Biochemist: The target is RBP protein from Aspergillus: MAAAAAAMTPPPPTEILHLDTATGYRWILSEAERAHIASLLKTETDAITIRGNIMTQERRVCTHCGKHSGLDDLVHNALALGIHSDDFMLDVLQHGPKNTSPPHNLLCSNCGEQHEGTFMWIPALPW

The starting antibody Fv, with each chain numbered sequentially, is: VH: QVQLVQSGAEVKKPGASVKVSCKASGYTFTDFVINWMRQAPGQGLEWMGWIVTLFNYKTYADKFQGRVTFTLDTSISTAYMELSRLRSDDTAVYYCARNGSYEHWQIIQYWGQGTLVTVSS VL: DVVMTQSPLSLPVTLGQPASISCRSSQSLLDLDGKNLLHWYLQKPGQSPQLLIYLGSNRESGVPDRFSGSGSGTDFTLKISRVEAEDVGVYYCMQNDELPLTFGQGTKLEIK

Folding the sequences together gives this model.
Amino acid sequence: MAAAAAAMTPPPPTEILHLDTATGYRWILSEAERAHIASLLKTETDAITIRGNIMTQERRVCTHCGKHSGLDDLVHNALALGIHSDDFMLDVLQHGPKNTSPPHNLLCSNCGEQHEGTFMWIPALPW
Amino acid sequence: QVQLVQSGAEVKKPGASVKVSCKASGYTFTDFVINWMRQAPGQGLEWMGWIVTLFNYKTYADKFQGRVTFTLDTSISTAYMELSRLRSDDTAVYYCARNGSYEHWQIIQYWGQGTLVTVSS
Amino acid sequence: DVVMTQSPLSLPVTLGQPASISCRSSQSLLDLDGKNLLHWYLQKPGQSPQLLIYLGSNRESGVPDRFSGSGSGTDFTLKISRVEAEDVGVYYCMQNDELPLTFGQGTKLEIK
Repeated sequence: MAAAAAAMTPPPPTEILHLDTATGYRWILSEAERAHIASLLKTETDAITIRGNIMTQERRVCTHCGKHSGLDDLVHNALALGIHSDDFMLDVLQHGPKNTSPPHNLLCSNCGEQHEGTFMWIPALPW
Repeated sequence: QVQLVQSGAEVKKPGASVKVSCKASGYTFTDFVINWMRQAPGQGLEWMGWIVTLFNYKTYADKFQGRVTFTLDTSISTAYMELSRLRSDDTAVYYCARNGSYEHWQIIQYWGQGTLVTVSS
Repeated sequence: DVVMTQSPLSLPVTLGQPASISCRSSQSLLDLDGKNLLHWYLQKPGQSPQLLIYLGSNRESGVPDRFSGSGSGTDFTLKISRVEAEDVGVYYCMQNDELPLTFGQGTKLEIK
């Protein structure tokens, strides 16, 4: 694969957190993720104010289509399952989650294939 | 069979510290959150905070900030709560409790047996 | 902090009769998914609290169907259709809509 083609879609930022019992990964919200989430929730990008979400799993690259896993995949999956309203998801994206998620799978929002690993949100951290 | 077993009763003097242990069994310790509550004699329940075990991430109720510390030893599936600079009004039964699974995720579902801490001169 | 107010605080009841406990919150506990973030616990004498009702109206596994929860928003009720001797204890409502998690003062149910 040509290096120039790989550089055209930079990976979204991730902050590594060295915790006592594990390594945590803050998926810092990229502008591309913000735009995609705004489209999914039918809202403006500036309504999505969270800095990022802390995950138990580092970002993955979809083995089928090459998309980097992101907060947009999390939103897409929650909406597709029909378990959360748009208003609920927007509140989480402004104030952070109030509790951890269960351990769960994550499907690529571009192609529907499962990302490798097991994923878990943790509560919003103060900045 | 989720089980939380706490350390035994303690008698302390004002100004001392106490450390209560909470040993978990019957589930994967790092998959859940441990809450800490207390109950003064003849009084209601008071939430002290929680710890996300996988990340050692702690949230303390404002009332206890600066005096309480939550720690973990994941190798033995055990959570600890330490309360310092004890006062007589810290006399209470202290509880650890775990949240539920799936639809019960936001709910405190499983409680330890409680640990009586008595603070007297 | 969300204030949870229970009434009555003491509830003497004759065996076999109904009982009703009220819990009022200082703000709506109805979340954006339409769930009421209000739960009921029973603490029997000498025991730890045990979950009875979650999310306003759902019985926890193993809880007899004589217990029911109702209400929404700020006003919630726990009902016992026919009180039995084993129902003696202190009943608490609890909210997890906002931190800190807060409990009502408790309602002591006793047989008269």

Structural biologist: All structures and binding changes here are computed, not measured, and reflect how a prediction model judges each variant's interface.

Biochemist: The first trial is heavy-chain Trp105Tyr, in CDR-H3. What happens?

Structural biologist: The starting design, our reference until something outranks it, has no reliable placement on the target, so its contacts are unknown. Predicted affinity decreases with the smaller ring, and the placement stays uncertain.

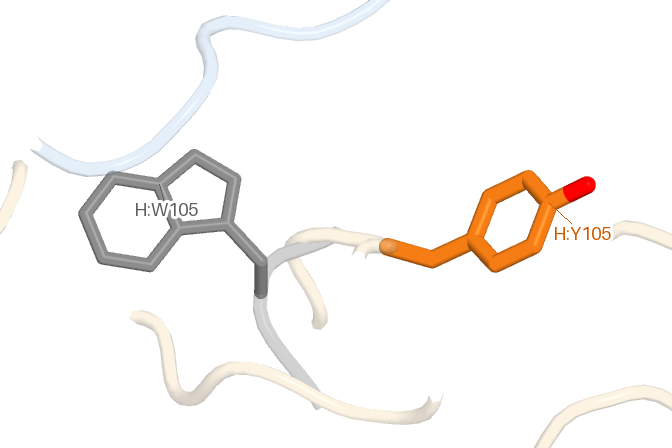
Heavy-chain Trp105Tyr is overlaid with the old side chain gray and the new orange; target residues, blue elsewhere, are too distant to draw. Throughout, dashed lines are the polar contacts of just the one model drawn; the text follows the consensus of the predictions, so the two can differ.

Biochemist: What about light-chain Leu32Arg, in CDR-L1?

Structural biologist: Exchanging a hydrophobic side chain for a positive one ranks worse. Neither pose is dependable enough to say why.

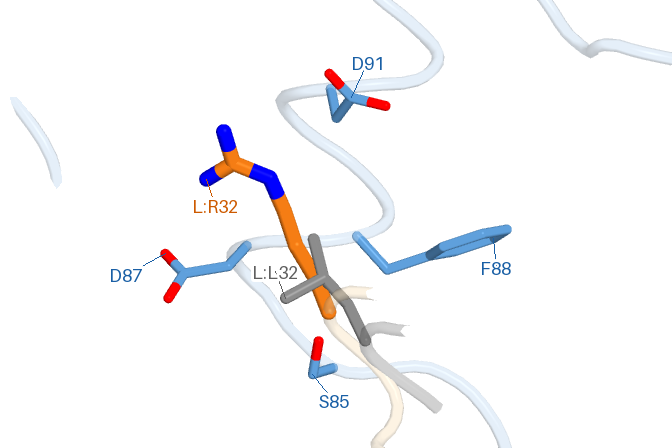
Light-chain Leu32Arg is shown with target Ser85, Asp87, Phe88 and Asp91.

Biochemist: And heavy-chain Trp105Phe?

Structural biologist: This keeps an aromatic ring but removes the indole's hydrogen-bond donor. The modelled interaction gets weaker, with the pose still unsettled. Both smaller aromatics fall short, suggesting that tryptophan's size or shape matters.

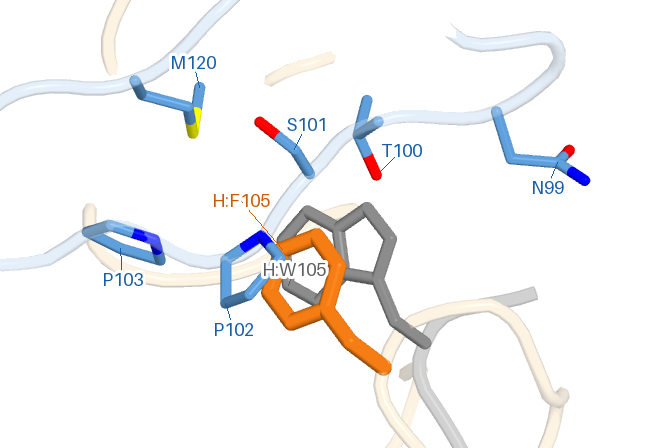
Heavy-chain Trp105Phe appears with target Asn99 through Pro103 and Met120.

Biochemist: How does heavy-chain Phe55His fare, in CDR-H2?

Structural biologist: The more polar ring ranks worse. There are no trustworthy contacts to explain it.

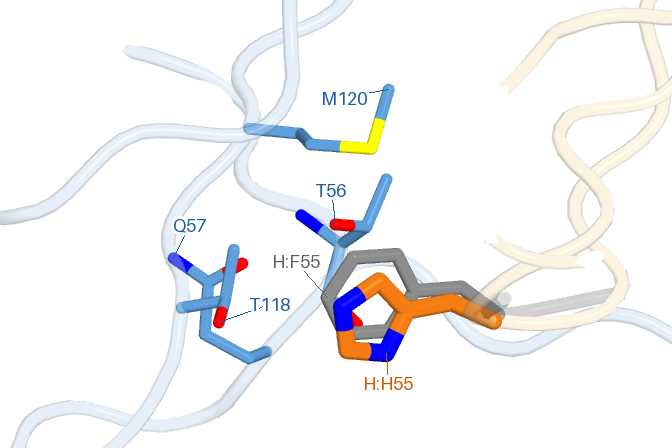
Heavy-chain Phe55His is overlaid beside target Thr56, Gln57, Thr118 and Met120.

Biochemist: What does light-chain Leu101Tyr do, in CDR-L3?

Structural biologist: The leucine's partners are unknown. Predicted affinity increases greatly, and this becomes the reference. The antibody now adopts a well-defined pose, with the tyrosine hydrogen-bonding to target Asn99. Its hydroxyl probably supplies an anchor that leucine cannot.

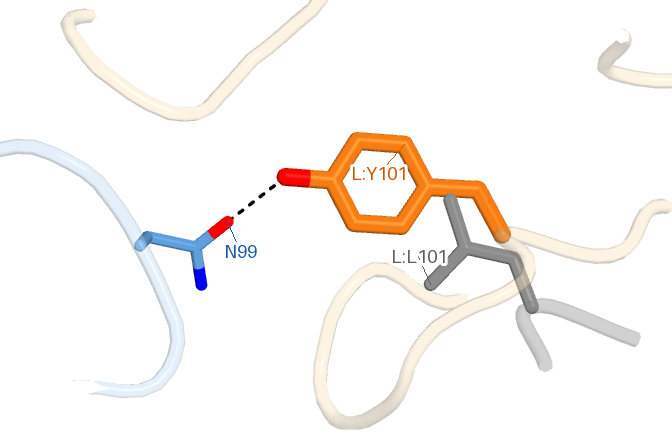
Light-chain Leu101Tyr is shown with target Asn99.

Biochemist: What about heavy-chain Lys58Pro with light-chain Leu32Gly?

Structural biologist: The lysine forms a salt bridge with target Asp20. The leucine lies against target Asp87, Phe88 and Asp91, and its backbone hydrogen-bonds to target Ser85. The pair ranks better and is carried forward. Proline only grazes target Trp127, glycine keeps the backbone bond, and light-chain Asp31 now meets target Phe88. Removing a greasy side chain from acidic surroundings may help, as may stiffening CDR-H2, but neither substitution is tested alone.

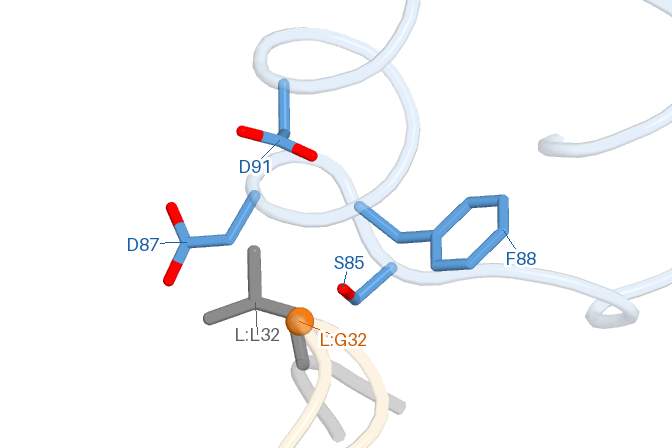
Light-chain Leu32Gly appears with target Ser85, Asp87, Phe88 and Asp91.

Biochemist: And heavy-chain Val33Phe with Phe55Ser?

Structural biologist: The valine, in CDR-H1, brushes target Thr100, while the phenylalanine rests on target Thr56. The modelled interaction gets much weaker, and the pose becomes uncertain. Crowding at the first position or lost packing at the second could be responsible.

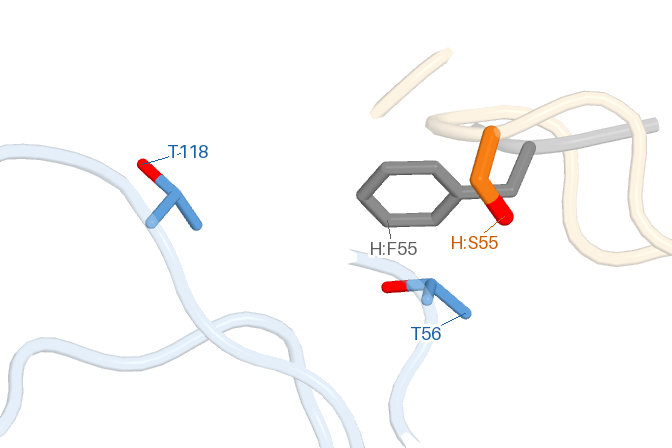
Heavy-chain Phe55Ser is shown with target Thr56 and Thr118.

Biochemist: How about heavy-chain Leu54Tyr with Asn56Gln?

Structural biologist: In CDR-H2, the leucine contacts target Pro103 and the asparagine hydrogen-bonds to target Thr21. This variant ranks far worse and cannot be placed reliably. Both side chains grow, perhaps beyond the room available.

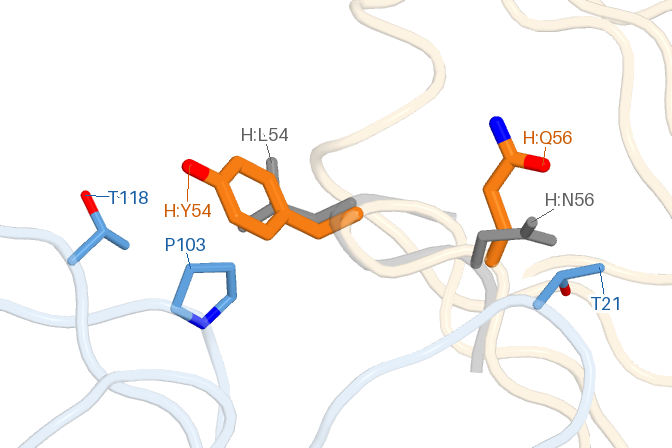
Heavy-chain Leu54Tyr and Asn56Gln are laid onto the reference pose near target Thr21, Pro103 and Thr118.

Biochemist: What happens with heavy-chain Phe55Ile?

Structural biologist: The phenylalanine sits against target Thr56. Predicted affinity increases, giving a new reference. Isoleucine keeps that contact, heavy-chain Leu54 joins it, and heavy-chain Val52 reaches target Ile122, although light-chain Asp97 loses its salt bridge to target Lys98. A compact hydrophobic residue may let the loop settle closer, which also fits the poorer showing of the variants with polar histidine or serine.

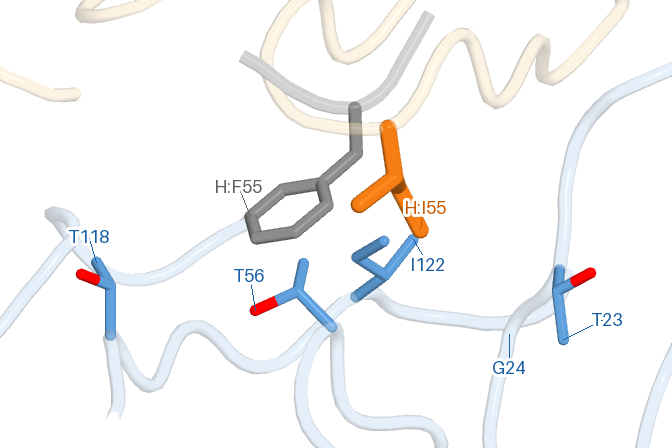
Heavy-chain Phe55Ile appears with target Thr23, Gly24, Thr56, Thr118 and Ile122.

Biochemist: And heavy-chain Trp105Arg with light-chain Leu99Ile?

Structural biologist: The tryptophan hydrogen-bonds to target Thr100 and Ser101 and nestles against target Ser101, Pro102, Pro103 and Met120. The leucine covers target Pro123 and Leu125. Predicted affinity decreases sharply. Arginine merely skims target His84, Phe88 and Pro102, and isoleucine hardly reaches target Leu125. Other CDR-H3 residues pick up contacts, but heavy-chain Gln106 stops packing against target Asn99. Loosening two nonpolar patches is the likely cost.

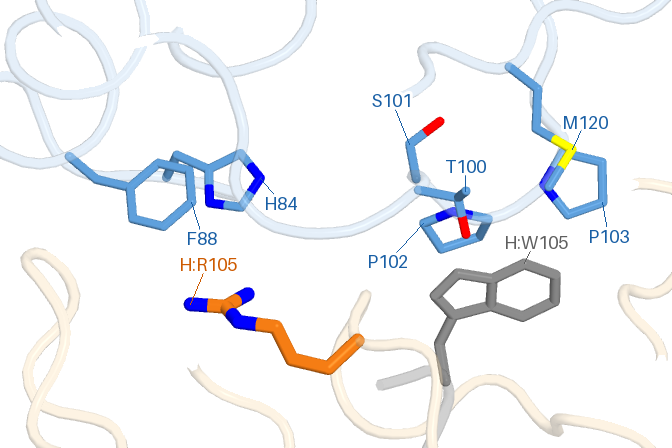
Heavy-chain Trp105Arg is shown with target His84, Phe88, Thr100 through Pro103 and Met120.

Biochemist: What does light-chain Asp33Leu do?

Structural biologist: This CDR-L1 aspartate hydrogen-bonds to target His84 and Ser85 and leans on target Phe88. The modelled interaction gets far weaker, leaving no dependable pose. Leucine is similar in size but its side chain cannot accept hydrogen bonds, so those bonds probably matter.

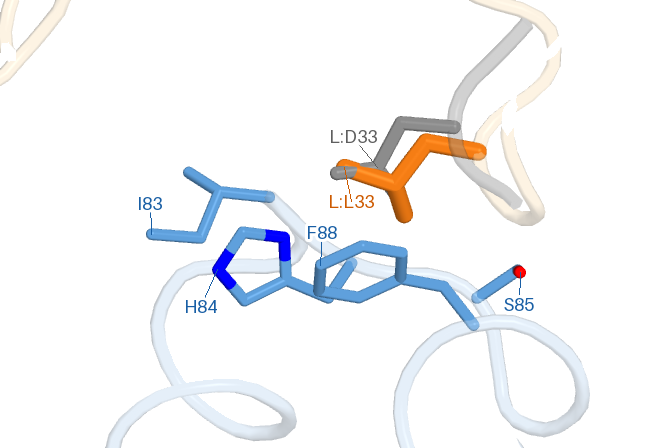
Light-chain Asp33Leu appears with target Ile83, His84, Ser85 and Phe88.

Biochemist: How does heavy-chain Trp105Arg fare with heavy-chain Gln106Gly?

Structural biologist: The tryptophan lies along target Thr100 through Pro103, and the glutamine hydrogen-bonds to target Asn99. The pair ranks much worse, with its placement unresolved. Losing neighboring contacts while adding flexibility plausibly unsettles CDR-H3.

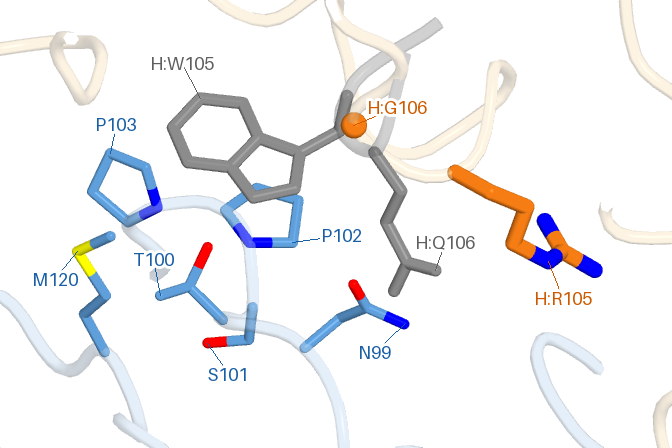
Heavy-chain Trp105Arg and Gln106Gly are laid onto the reference pose near target Asn99 through Pro103 and Met120.

Biochemist: What about heavy-chain Tyr57Pro with light-chain Asp97Glu?

Structural biologist: The tyrosine spans target Leu19, Ala22, Gly24 and Ile122, while the aspartate only just reaches target Lys98. Predicted affinity decreases steeply, and no clear pose emerges. Stripping the ring from that hydrophobic patch is a plausible cause, though the two effects cannot be separated.

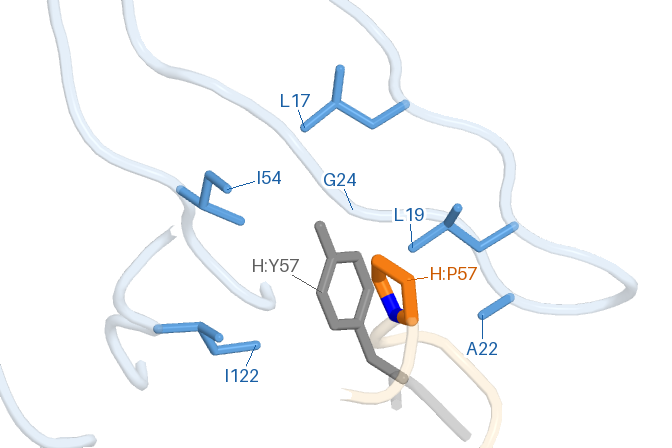
Heavy-chain Tyr57Pro is laid onto the reference pose near target Leu19, Ala22, Gly24 and Ile122.

Biochemist: And light-chain Asp33Phe with Tyr101Pro?

Structural biologist: The aspartate bonds to target His84 and Ser85, the tyrosine to target Asn99. This ranks far worse and has no convincing placement. Neither new side chain can hydrogen-bond, so two polar anchors presumably disappear together.

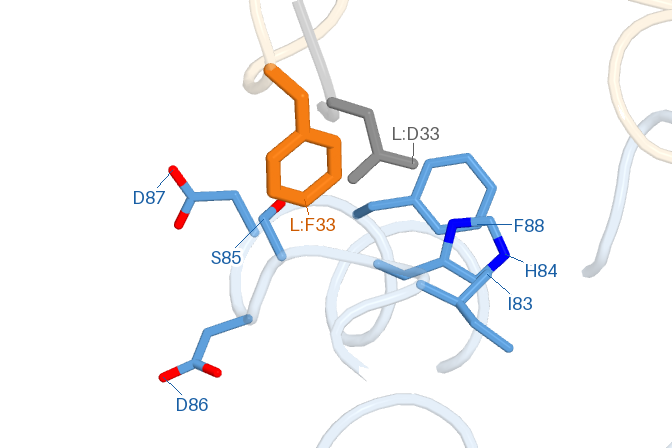
Light-chain Asp33Phe is laid onto the reference pose near target Ile83 through Phe88.

Biochemist: What happens with heavy-chain Asn56Val?

Structural biologist: The asparagine hydrogen-bonds to target Thr21. Predicted affinity is essentially unchanged, and the reference stays. Valine makes only glancing contact with target Leu19 and Thr21, suggesting the bond is dispensable.

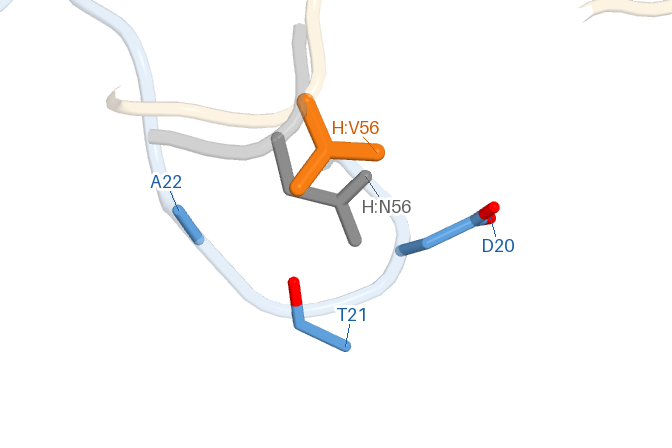
Heavy-chain Asn56Val is shown with target Asp20, Thr21 and Ala22.

Biochemist: How about heavy-chain Val33Tyr with light-chain Asp31Glu?

Structural biologist: The valine lightly touches target Thr100 and Met120, and the aspartate grazes target Phe88. The modelled interaction gets much weaker, and the pose is no longer reliable. Both variants with an aromatic at heavy-chain position 33 fare badly, hinting at limited space, but each carries another substitution.

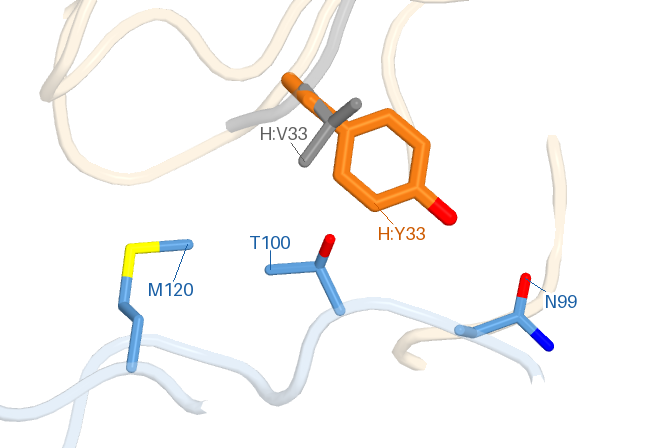
Heavy-chain Val33Tyr appears with target Asn99, Thr100 and Met120.

Biochemist: And heavy-chain Asn56Gly with Gln106Asp?

Structural biologist: The asparagine hydrogen-bonds to target Thr21, the glutamine to target Asn99. The pair ranks better and becomes the reference. Both bonds disappear: glycine brushes target Ala22, and aspartate simply rests against target Asn99. Meanwhile, heavy-chain Leu54 gains contact with target Thr118 and Met120. Glycine may let CDR-H2 fit more snugly, but neither substitution can be credited alone.

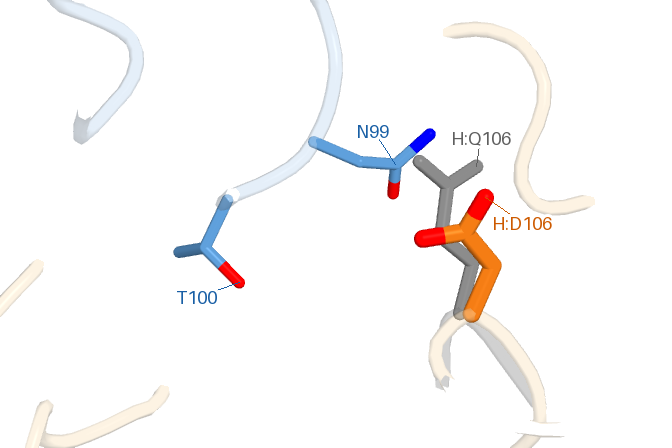
Heavy-chain Gln106Asp is shown with target Asn99 and Thr100.

Biochemist: Which design ranks best overall?

Structural biologist: That one, which ranks far better than the start. It carries heavy-chain Phe55Ile, Asn56Gly, Lys58Pro and Gln106Asp, plus light-chain Leu32Gly and Leu101Tyr: VH: QVQLVQSGAEVKKPGASVKVSCKASGYTFTDFVINWMRQAPGQGLEWMGWIVTLIGYPTYADKFQGRVTFTLDTSISTAYMELSRLRSDDTAVYYCARNGSYEHWDIIQYWGQGTLVTVSS VL: DVVMTQSPLSLPVTLGQPASISCRSSQSLLDGDGKNLLHWYLQKPGQSPQLLIYLGSNRESGVPDRFSGSGSGTDFTLKISRVEAEDVGVYYCMQNDELPYTFGQGTKLEIK

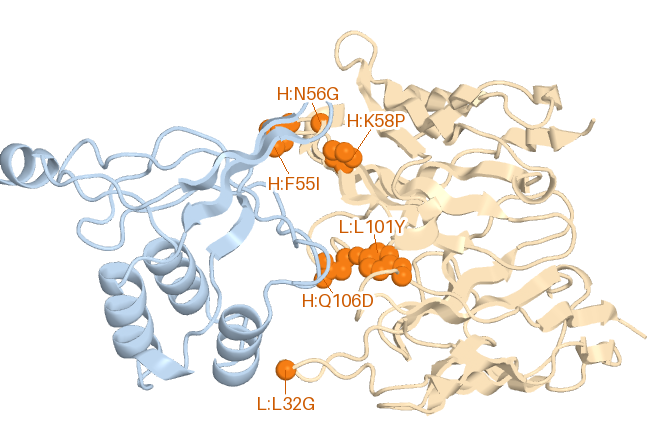
The final complex shows the target in pale blue and the antibody in pale orange, with side chains that differ from the start as orange spheres.

Biochemist: So what does this target want from a binder?

Structural biologist: The predictions favor polar light-chain anchors: Tyr101 for target Asn99, and Asp33 for target His84 and Ser85. Single substitutions have large predicted effects at both. In the final model, light-chain Leu99 also covers target Pro123 and Leu125, and light-chain Asp97 again pairs with target Lys98.

The favored heavy-chain contacts are mostly hydrophobic: Trp105 along target Thr100 through Pro103, Tyr57 over target Leu19 and Ile122, and the aliphatic Leu54 and Ile55 around target Thr56. Heavy-chain Gly56, Pro58 and Asp106 and light-chain Gly32 are supported only through paired substitutions.

The predictions argue against a hydrophobic residue at light-chain position 33, smaller aromatics or arginine at heavy-chain 105, and polar residues at heavy-chain 55. More tentatively, they disfavor bulky rings at heavy-chain 33 and 54 and proline in place of either anchoring tyrosine.